# Minibinder design review: an HTH arsR-type domain-containing protein from Levilactobacillus

Target sequence: MTTRQQAATAFEAAAPLFTVLADPYRQQILLDLGTTAEGRNVNEITEKLALSRPAVSHHLLLLKQAGLVAVTKHGTQNIYTLTLKASIHQIRALMDLLEASCERGNH

Starting binder: ELRRLARIYKKFVKELYRFLKEEAEEDGDEEGAKYYDSLEKNIMASIDFVVLLIIIYDDDGSVDAFEEASEFRKELKA

Computed backbone of the complex, before any changes:
Amino acid sequence: MTTRQQAATAFEAAAPLFTVLADPYRQQILLDLGTTAEGRNVNEITEKLALSRPAVSHHLLLLKQAGLVAVTKHGTQNIYTLTLKASIHQIRALMDLLEASCERGNH
Amino acid sequence: ELRRLARIYKKFVKELYRFLKEEAEEDGDEEGAKYYDSLEKNIMASIDFVVLLIIIYDDDGSVDAFEEASEFRKELKA
């Protein structure tokens, strides 16, 4: 199997991840959560965005389903924290494959 | 540094998907060519942020790295 075929297969498998990461509100949520080790509840996240609370909750659901955030119940509140490590490892592997597929031709 | 790395990965993504689209077109696979075009656009829509995350996690995803990235992203959007 060629390096180009490996890269194409890997990027195809990662398409949902790239879709989730393309939204500027989800990007902002991820950056904001990265500035705190303890995490934030939905109200705290909403204070930093020009969105309704239900819209923020929807984005958090999409991020959770993609494995980019985790939720822990703390009393009556859901606390969101980042879980990006596995996704970053996958992304770096994708970039390595991409570089290998293209290096021969142009550099 | 961020802009330079993003340009490199954008170039490589465009090269990979141009090749894949051309192969599909040579085989008469119009649906395959459209599919590759949509995948390329999807990656391109997120690539700047993806590169930002790579750089953040080169510094182990520290709070300071995220804070610097947030300031830099605000400057780009402003």
């Amino acid at each position: 199997m060629t390096t180009r075929q490996q890269a194409a297969t890997a990027f195809e498998a990662a398409a949902p991840l790239f879709t989730v990461l393309a939204d500027p509100y989800r990007q902002q949520i991820l950056l904001d959560l990265g500035t705190t080790a303890e995490g934030r509840n939905v109200n705290e996240i909403t204070e930093k965005l020009a969105l309704s609370r239900p819209a923020v909750s929807h984005h958090l659901l999409l991020l959770k389903q993609a494995g980019l955030v985790a939720v822990t119940k703390h009393g009556t509140q859901n606390i969101y924290t980042l879980t990006l490590k596995a996704s970053i490892h996958q992304i770096r592997a994708l970039m390595d494959l991409l570089e290998a597929s293209c290096e021969r031709g142009n550099h | 540094e961020l802009r330079r790395l993003a340009r490199i990965y954008k170039k490589f993504v465009k090269e990979l998907y141009r090749f894949l689209k051309e192969e599909a077109e040579e085989d008469g696979d119009e649906e395959g060519a459209k599919y590759y075009d949509s995948l390329e656009k999807n990656i391109m829509a997120s690539i700047d942020f993806v590169v930002l995350l790579i750089i953040i996690y080169d510094d182990d995803g520290s709070v300071d790295a995220f804070e610097e990235a947030s300031e830099f992203r605000k400057e780009l959007k402003a």

All structures and outcomes here are model predictions, and none has been tested experimentally.

## The binder's third helix and polar contacts

The modeled complex suggests that Ile56→Met, Ala69→Leu and Arg73→Lys together loosen binding relative to the parent, the best design so far. Binder Arg73 hydrogen-bonds to target Gln27 and Gln28 and rests on Leu31, whereas lysine holds no lasting contact. Leu69 reaches target Leu31, while Met56 gives up a marginal touch there. The lost hydrogen bonds may matter, but no replacement is isolated.

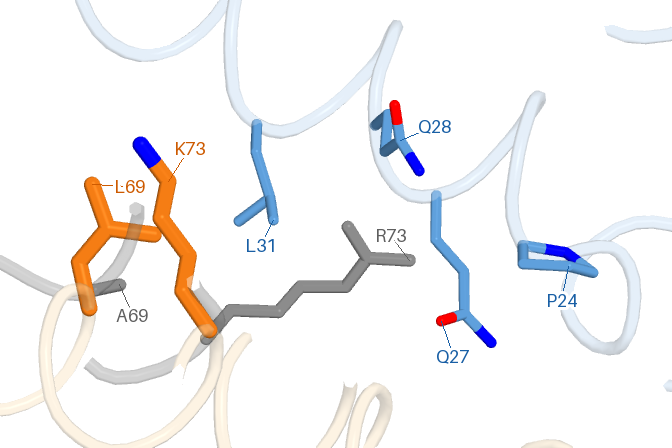
Arg73→Lys and Ala69→Leu near target Gln27, Gln28 and Leu31, with old side chains gray, new ones orange and target residues blue. The close-ups each come from a single predicted structure, whose polar contacts are dashed; the text counts only contacts that most of the models share.

If you make Tyr9→Ile, Leu39→Val and Ala45→Ile in the starting binder, predicted binding goes down. Tyr9 lies against target Met95 and Glu99 and hydrogen-bonds to the latter. Isoleucine, which cannot make that bond, touches Met95 and Leu98 instead. Val39 shifts from target Glu12 to Ala15, and Ile45 settles against Ala22, apparently without compensating.

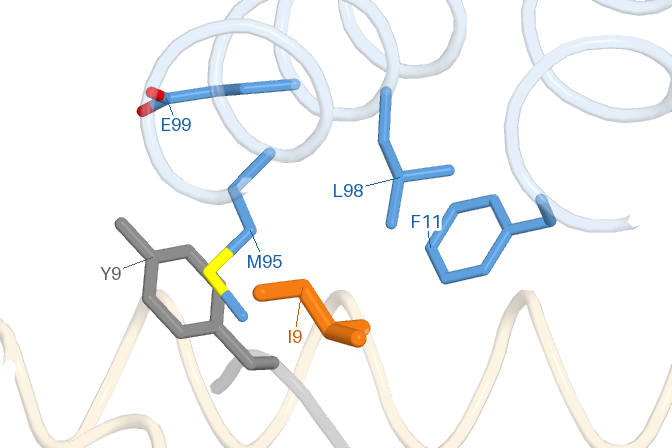
Tyr9→Ile beside target Met95, Leu98 and Glu99.

Phe66→Ser is predicted to make the binder bind worse. The phenyl ring covers target Leu31, Gly34, Thr35 and Leu82, and serine keeps none of these contacts. A small polar group probably leaves this largely nonpolar patch uncovered.

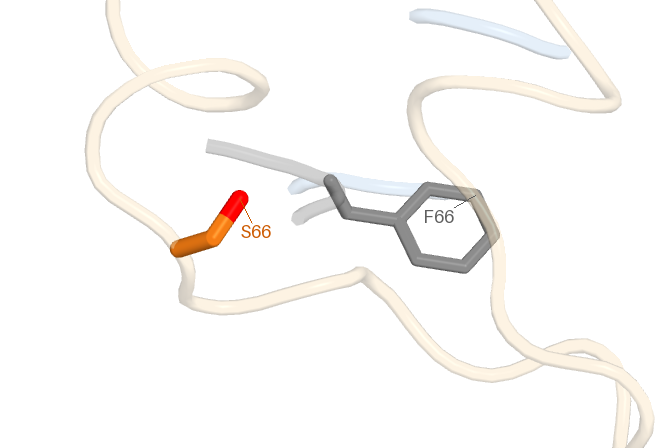
Phe66→Ser, with the old binder laid onto the new pose and no target residue close enough to draw.

If the binder undergoes Tyr17→Trp, Phe19→Leu and Asn42→Ile, its complex is expected to form less readily. Trp17 gains a firmer contact with target Phe11, and Leu19 stays against Arg4. Asn42 hydrogen-bonds to target Thr19 and the backbone of Ala15, whereas isoleucine only leans on Phe18 and Thr19. Leaving those polar groups without their partner is one plausible cost.

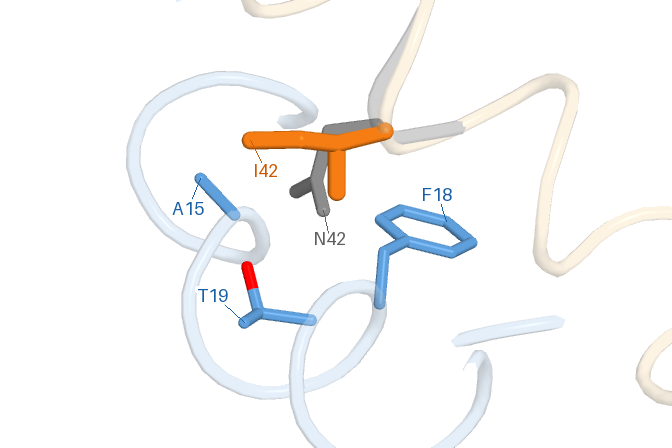
Asn42→Ile beside target Ala15, Phe18 and Thr19.

The model suggests that Phe66→His weakens binding. Histidine is aromatic but smaller and more polar, and it holds none of phenylalanine's contacts. Binder Val63 and Glu67 also leave target Thr35, so a ring alone seems insufficient to seat helix 3.

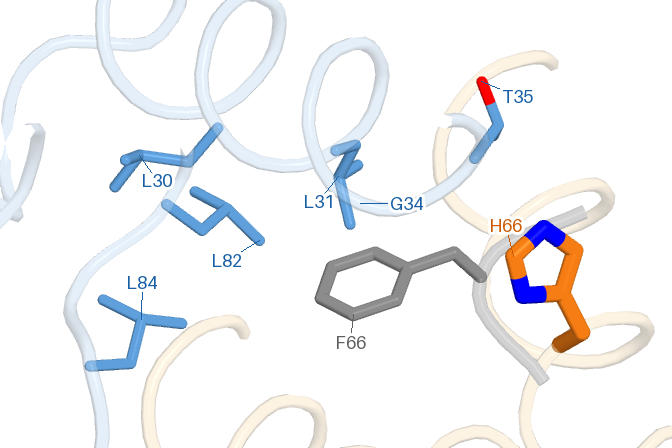
Phe66→His near target Leu31, Gly34, Thr35 and Leu82.

## Aromatic side chains along the interface

Make Phe19→Tyr, Phe49→Leu and Val63→Pro, and predicted binding stays about level. Tyr19 still meets target Arg4, and Pro63 still meets Thr35. Leu49 keeps target Gln27 and Leu31 but falls short of Leu21 and Leu30, a loss that is tolerated in this combination. The starting design remains the parent.

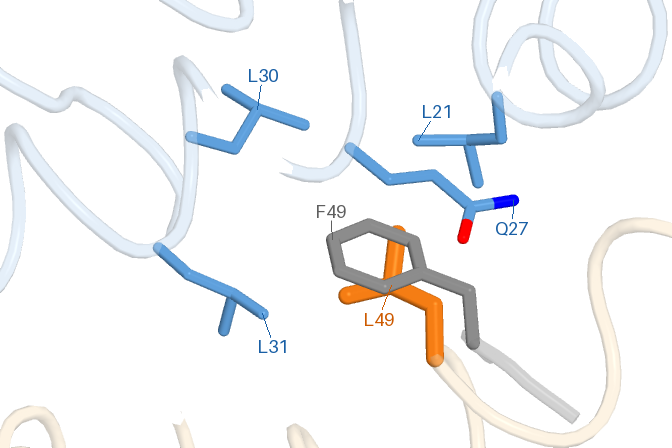
Phe49→Leu among target Leu21, Gln27, Leu30 and Leu31.

With Tyr17→Phe, Tyr57→Asp and Phe66→Gln, the binder is predicted to bind much as before. Gln66 loses the ring's contacts, but Phe17 engages target Phe11. Asp57 gives up target Leu84, keeps Ile88 and forms salt bridges with Lys85 and Arg92. These gains may offset the loss at 66. The parent is unchanged.

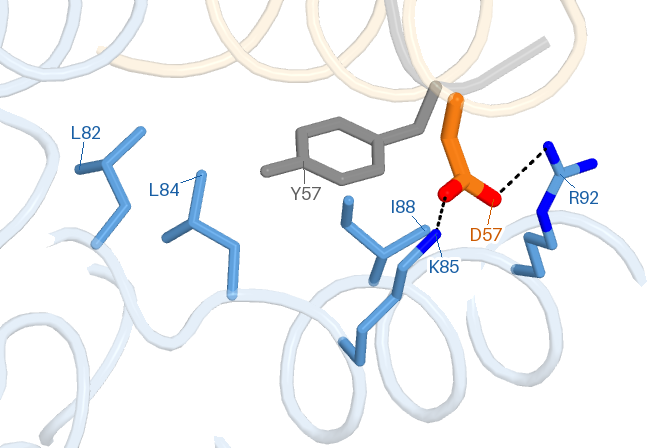
Tyr57→Asp near target Leu84, Lys85, Ile88 and Arg92.

After Lys11→Ser, Leu52→Phe and Phe66→Trp, the complex is expected to form less readily. Binder position 11 has no stable contact either way, and Phe52 meets target Leu31 as leucine does. Trp66 retains only target Gly34, while binder Val63 and Glu67 lose Thr35. The larger ring may fit poorly here.

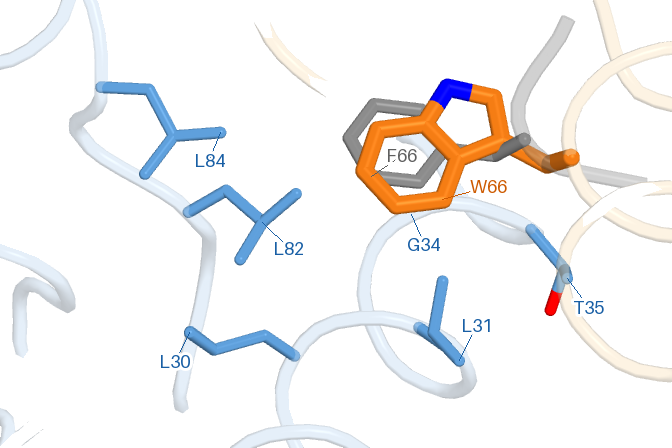
Phe66→Trp near target Leu31, Gly34, Thr35 and Leu82.

## The target's N-terminal region and Gln27

The modeled complex suggests that Leu16→Ile loosens binding. Leucine spans target Arg4, Ala7 and Leu98, whereas isoleucine reaches only Leu98, and binder Tyr9 loses its hydrogen bond to target Glu99. Since the two side chains are isomers, shape is the likely cause.

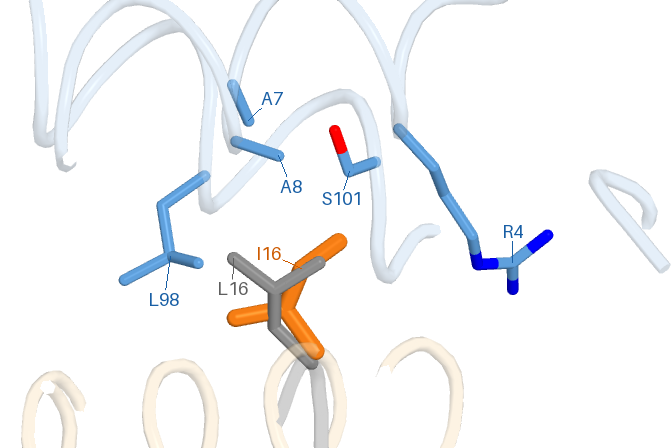
Leu16→Ile near target Arg4, Ala7 and Leu98.

If you make Arg73→Tyr, predicted binding goes up. Tyrosine gives up the hydrogen bond to target Gln28, keeps the one to Gln27, and lies against both Gln27 and Leu31. A rigid ring with a polar tip probably suits this mixed surface better than a flexible, charged chain. This candidate becomes the parent.

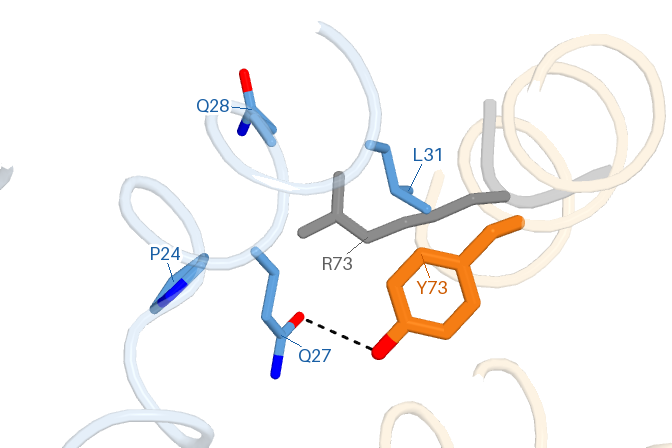
Arg73→Tyr beside target Gln27, Gln28 and Leu31.

Ile43→Ala is predicted to make the new parent bind worse. Isoleucine nestles against target Phe11 and Phe18, and alanine reaches neither. Binder Val13, Leu16 and Tyr17 pick up Phe11, but apparently cannot replace the missing bulk.

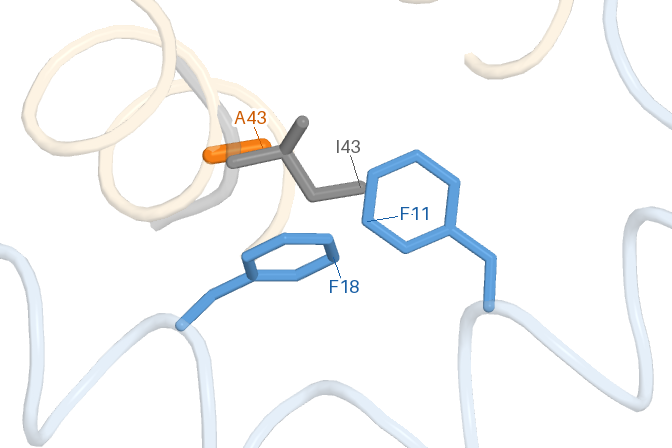
Ile43→Ala facing target Phe11 and Phe18.

If the binder undergoes Lys11→Arg, Leu16→Phe and Tyr57→Asp, the modeled complex forms less readily. Arg11 stays off the target, Phe16 adds target Ala8 to leucine's contacts, and Asp57 again pairs with Lys85 and Arg92. Binder Val13 loses target Leu98 and binder Leu20 loses Ala8, perhaps displaced by the ring. The contacts do not clearly explain the decline.

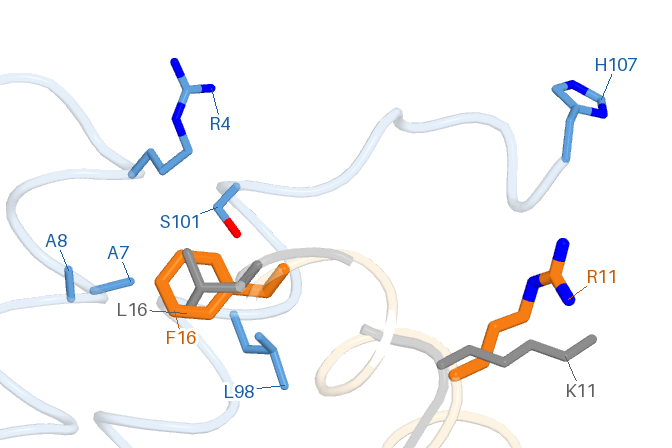
Leu16→Phe and Lys11→Arg, with target Arg4, Ala7, Ala8 and Leu98.

The model suggests that Ile43→Val leaves binding essentially unchanged. Unlike alanine, valine still reaches target Phe11 and Phe18, so a branched nonpolar side chain seems to be enough. The parent keeps isoleucine.

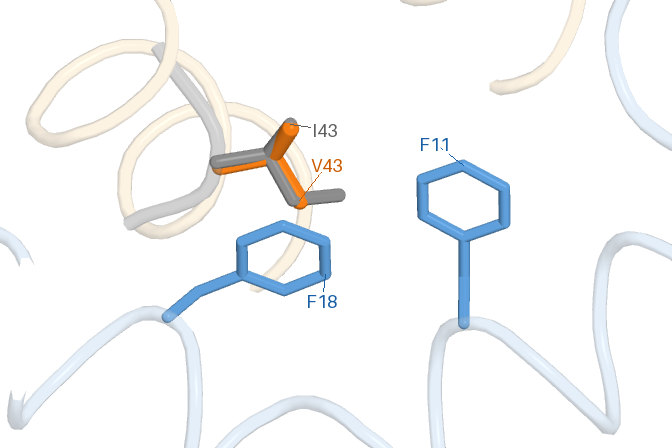
Ile43→Val facing target Phe11 and Phe18.

Make Glu15→Ala, Leu16→Val and Tyr35→Asp, and predicted binding drops sharply. Ala15 loses target Cys102, and Val16 keeps Leu98 but loses Arg4 and Ala7. Asp35 abandons tyrosine's hydrogen bond and packing with target Glu12, whose negative charge may also repel it. All three remove contacts, and their shares cannot be separated.

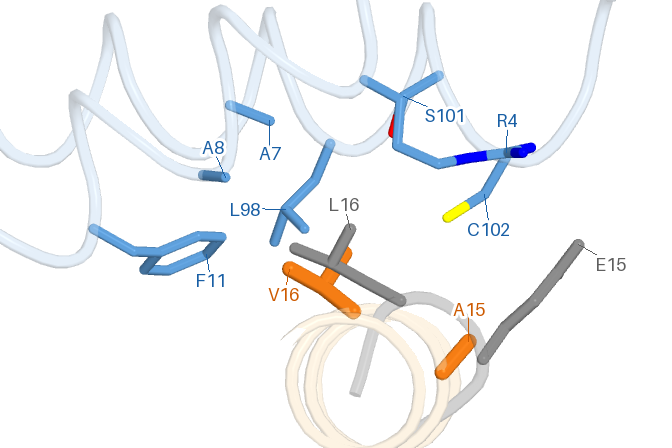
Leu16→Val and Glu15→Ala, with target Arg4, Ala7, Leu98 and Cys102.

## The target's C-terminal helix and the interface edges

Tyr35→Arg, Ala45→Asp and Phe66→Thr are predicted to make the binder bind worse. Arg35 forms a salt bridge with target Glu12, and Asp45 only grazes Ala22. Thr66 loses target Leu31, Gly34 and Leu82. Binder Val63 also leaves target Thr35 and Thr36, and binder Asp58 no longer pairs with Arg92. These losses seem to outweigh the new charge pair.

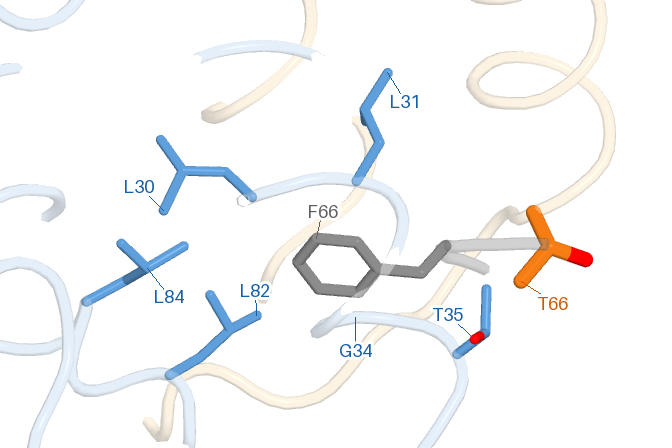
Phe66→Thr near target Leu31, Gly34 and Leu82.

With Phe12→Met, Ile54→Phe and Val63→Pro, the complex is expected to form more readily. Met12 preserves contact with target Leu98, Glu99 and Cys102, as Pro63 does with Thr35 and Thr36. Where Ile54 touches only target Ile91, phenylalanine also reaches Ile88, Arg92 and Met95, with a backbone hydrogen bond to Arg92. Fuller coverage of this helix is a plausible explanation, though no candidate isolates it. All three replacements pass into the new parent.

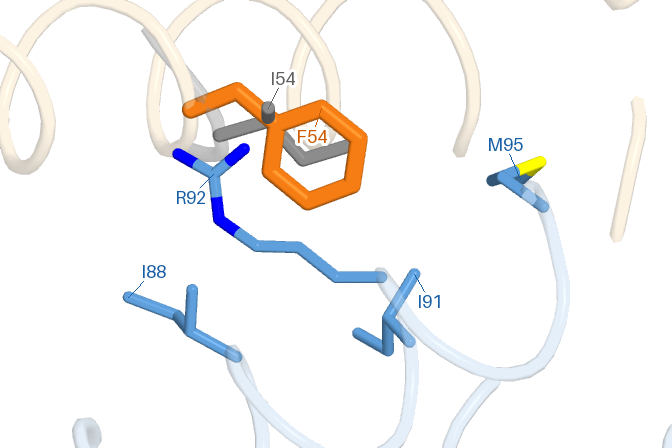
Ile54→Phe against target Ile88, Ile91, Arg92 and Met95.

The modeled complex suggests that Met12→Arg, Phe54→Tyr and Tyr73→Glu greatly loosen binding. Arg12 loses target Glu99 despite their opposite charges. Tyr54 loses target Ile88, Met95 and the backbone hydrogen bond, perhaps because its hydroxyl suits the nonpolar surface poorly. Glu73 drops the bond to target Gln27 and only brushes Leu31. Any of these could contribute.

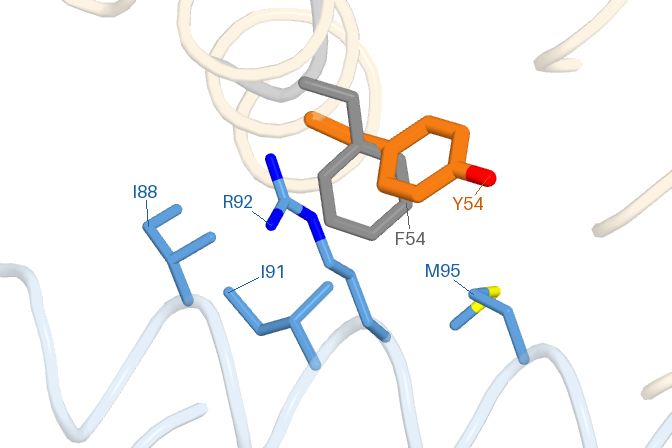
Phe54→Tyr near target Ile88, Ile91, Arg92 and Met95.

If you make Phe66→Trp on its own, predicted binding goes down. This time tryptophan keeps target Leu31, Gly34, Thr35 and Leu82 and adds Leu84, while binder Leu52 loses Leu31. The contacts alone do not explain the result, though both tryptophan candidates are consistent with an oversized ring.

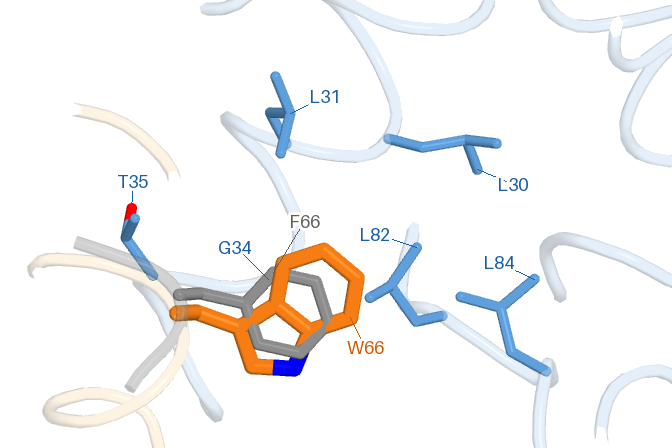
Phe66→Trp among target Leu31, Gly34, Thr35, Leu82 and Leu84.

Phe19→Glu is predicted to make little difference to binding. Packing against target Arg4 gives way to a salt bridge with it, and binder Leu16 loses target Ala7. The two ways of engaging arginine appear roughly equivalent, and the parent keeps phenylalanine.

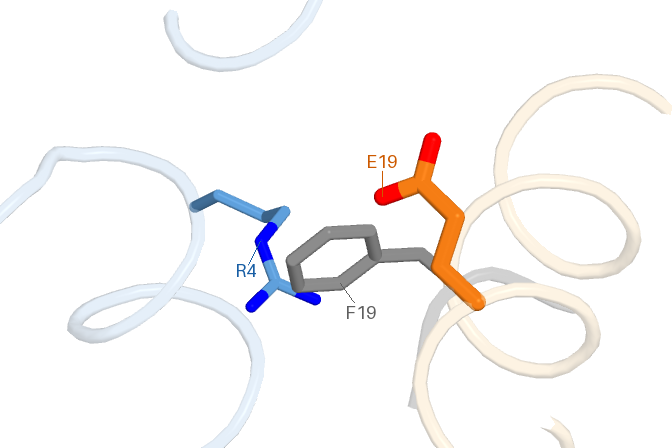
Phe19→Glu beside target Arg4.

## What this target wants

The best design carries Phe12→Met, Ile54→Phe, Val63→Pro and Arg73→Tyr. It is predicted to bind better than the start, with a confidently modeled interface.

Final binder: ELRRLARIYKKMVKELYRFLKEEAEEDGDEEGAKYYDSLEKNIMASIDFVVLLFIIYDDDGSPDAFEEASEFYKELKA

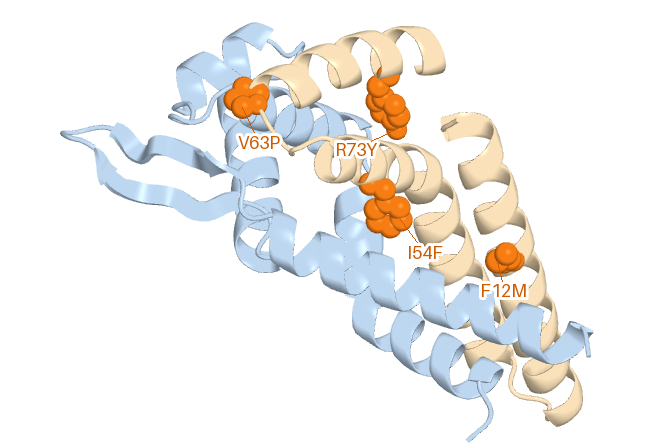
The final complex, with the target pale blue, the binder pale orange and side chains that differ from the start as orange spheres.

The predictions favor well-fitted nonpolar side chains at the main contact sites. On binder helix 1, that means leucine at 16 to span target Arg4, Ala7 and Leu98. On helix 2, it means isoleucine or valine at 43 against target Phe11 and Phe18, and probably phenylalanine at 54 over Ile88, Ile91 and Met95. On helix 3, they favor phenylalanine at 66 against target Leu31 through Thr35 and Leu82, and tyrosine at 73 to combine packing with a hydrogen bond to Gln27.

Binder Tyr9 and Asn42, which hydrogen-bond to target Glu99 and Thr19, look worth keeping, although each is replaced only in combination. Position 19 accepts either a ring or a carboxylate opposite target Arg4.

The predictions argue against alanine at 43, isoleucine and probably valine or phenylalanine at 16, and tryptophan or polar residues at 66, where glutamine breaks even only alongside other replacements. No candidate that adds a salt bridge improves predicted binding, and extra contacts are no guarantee of a better fit.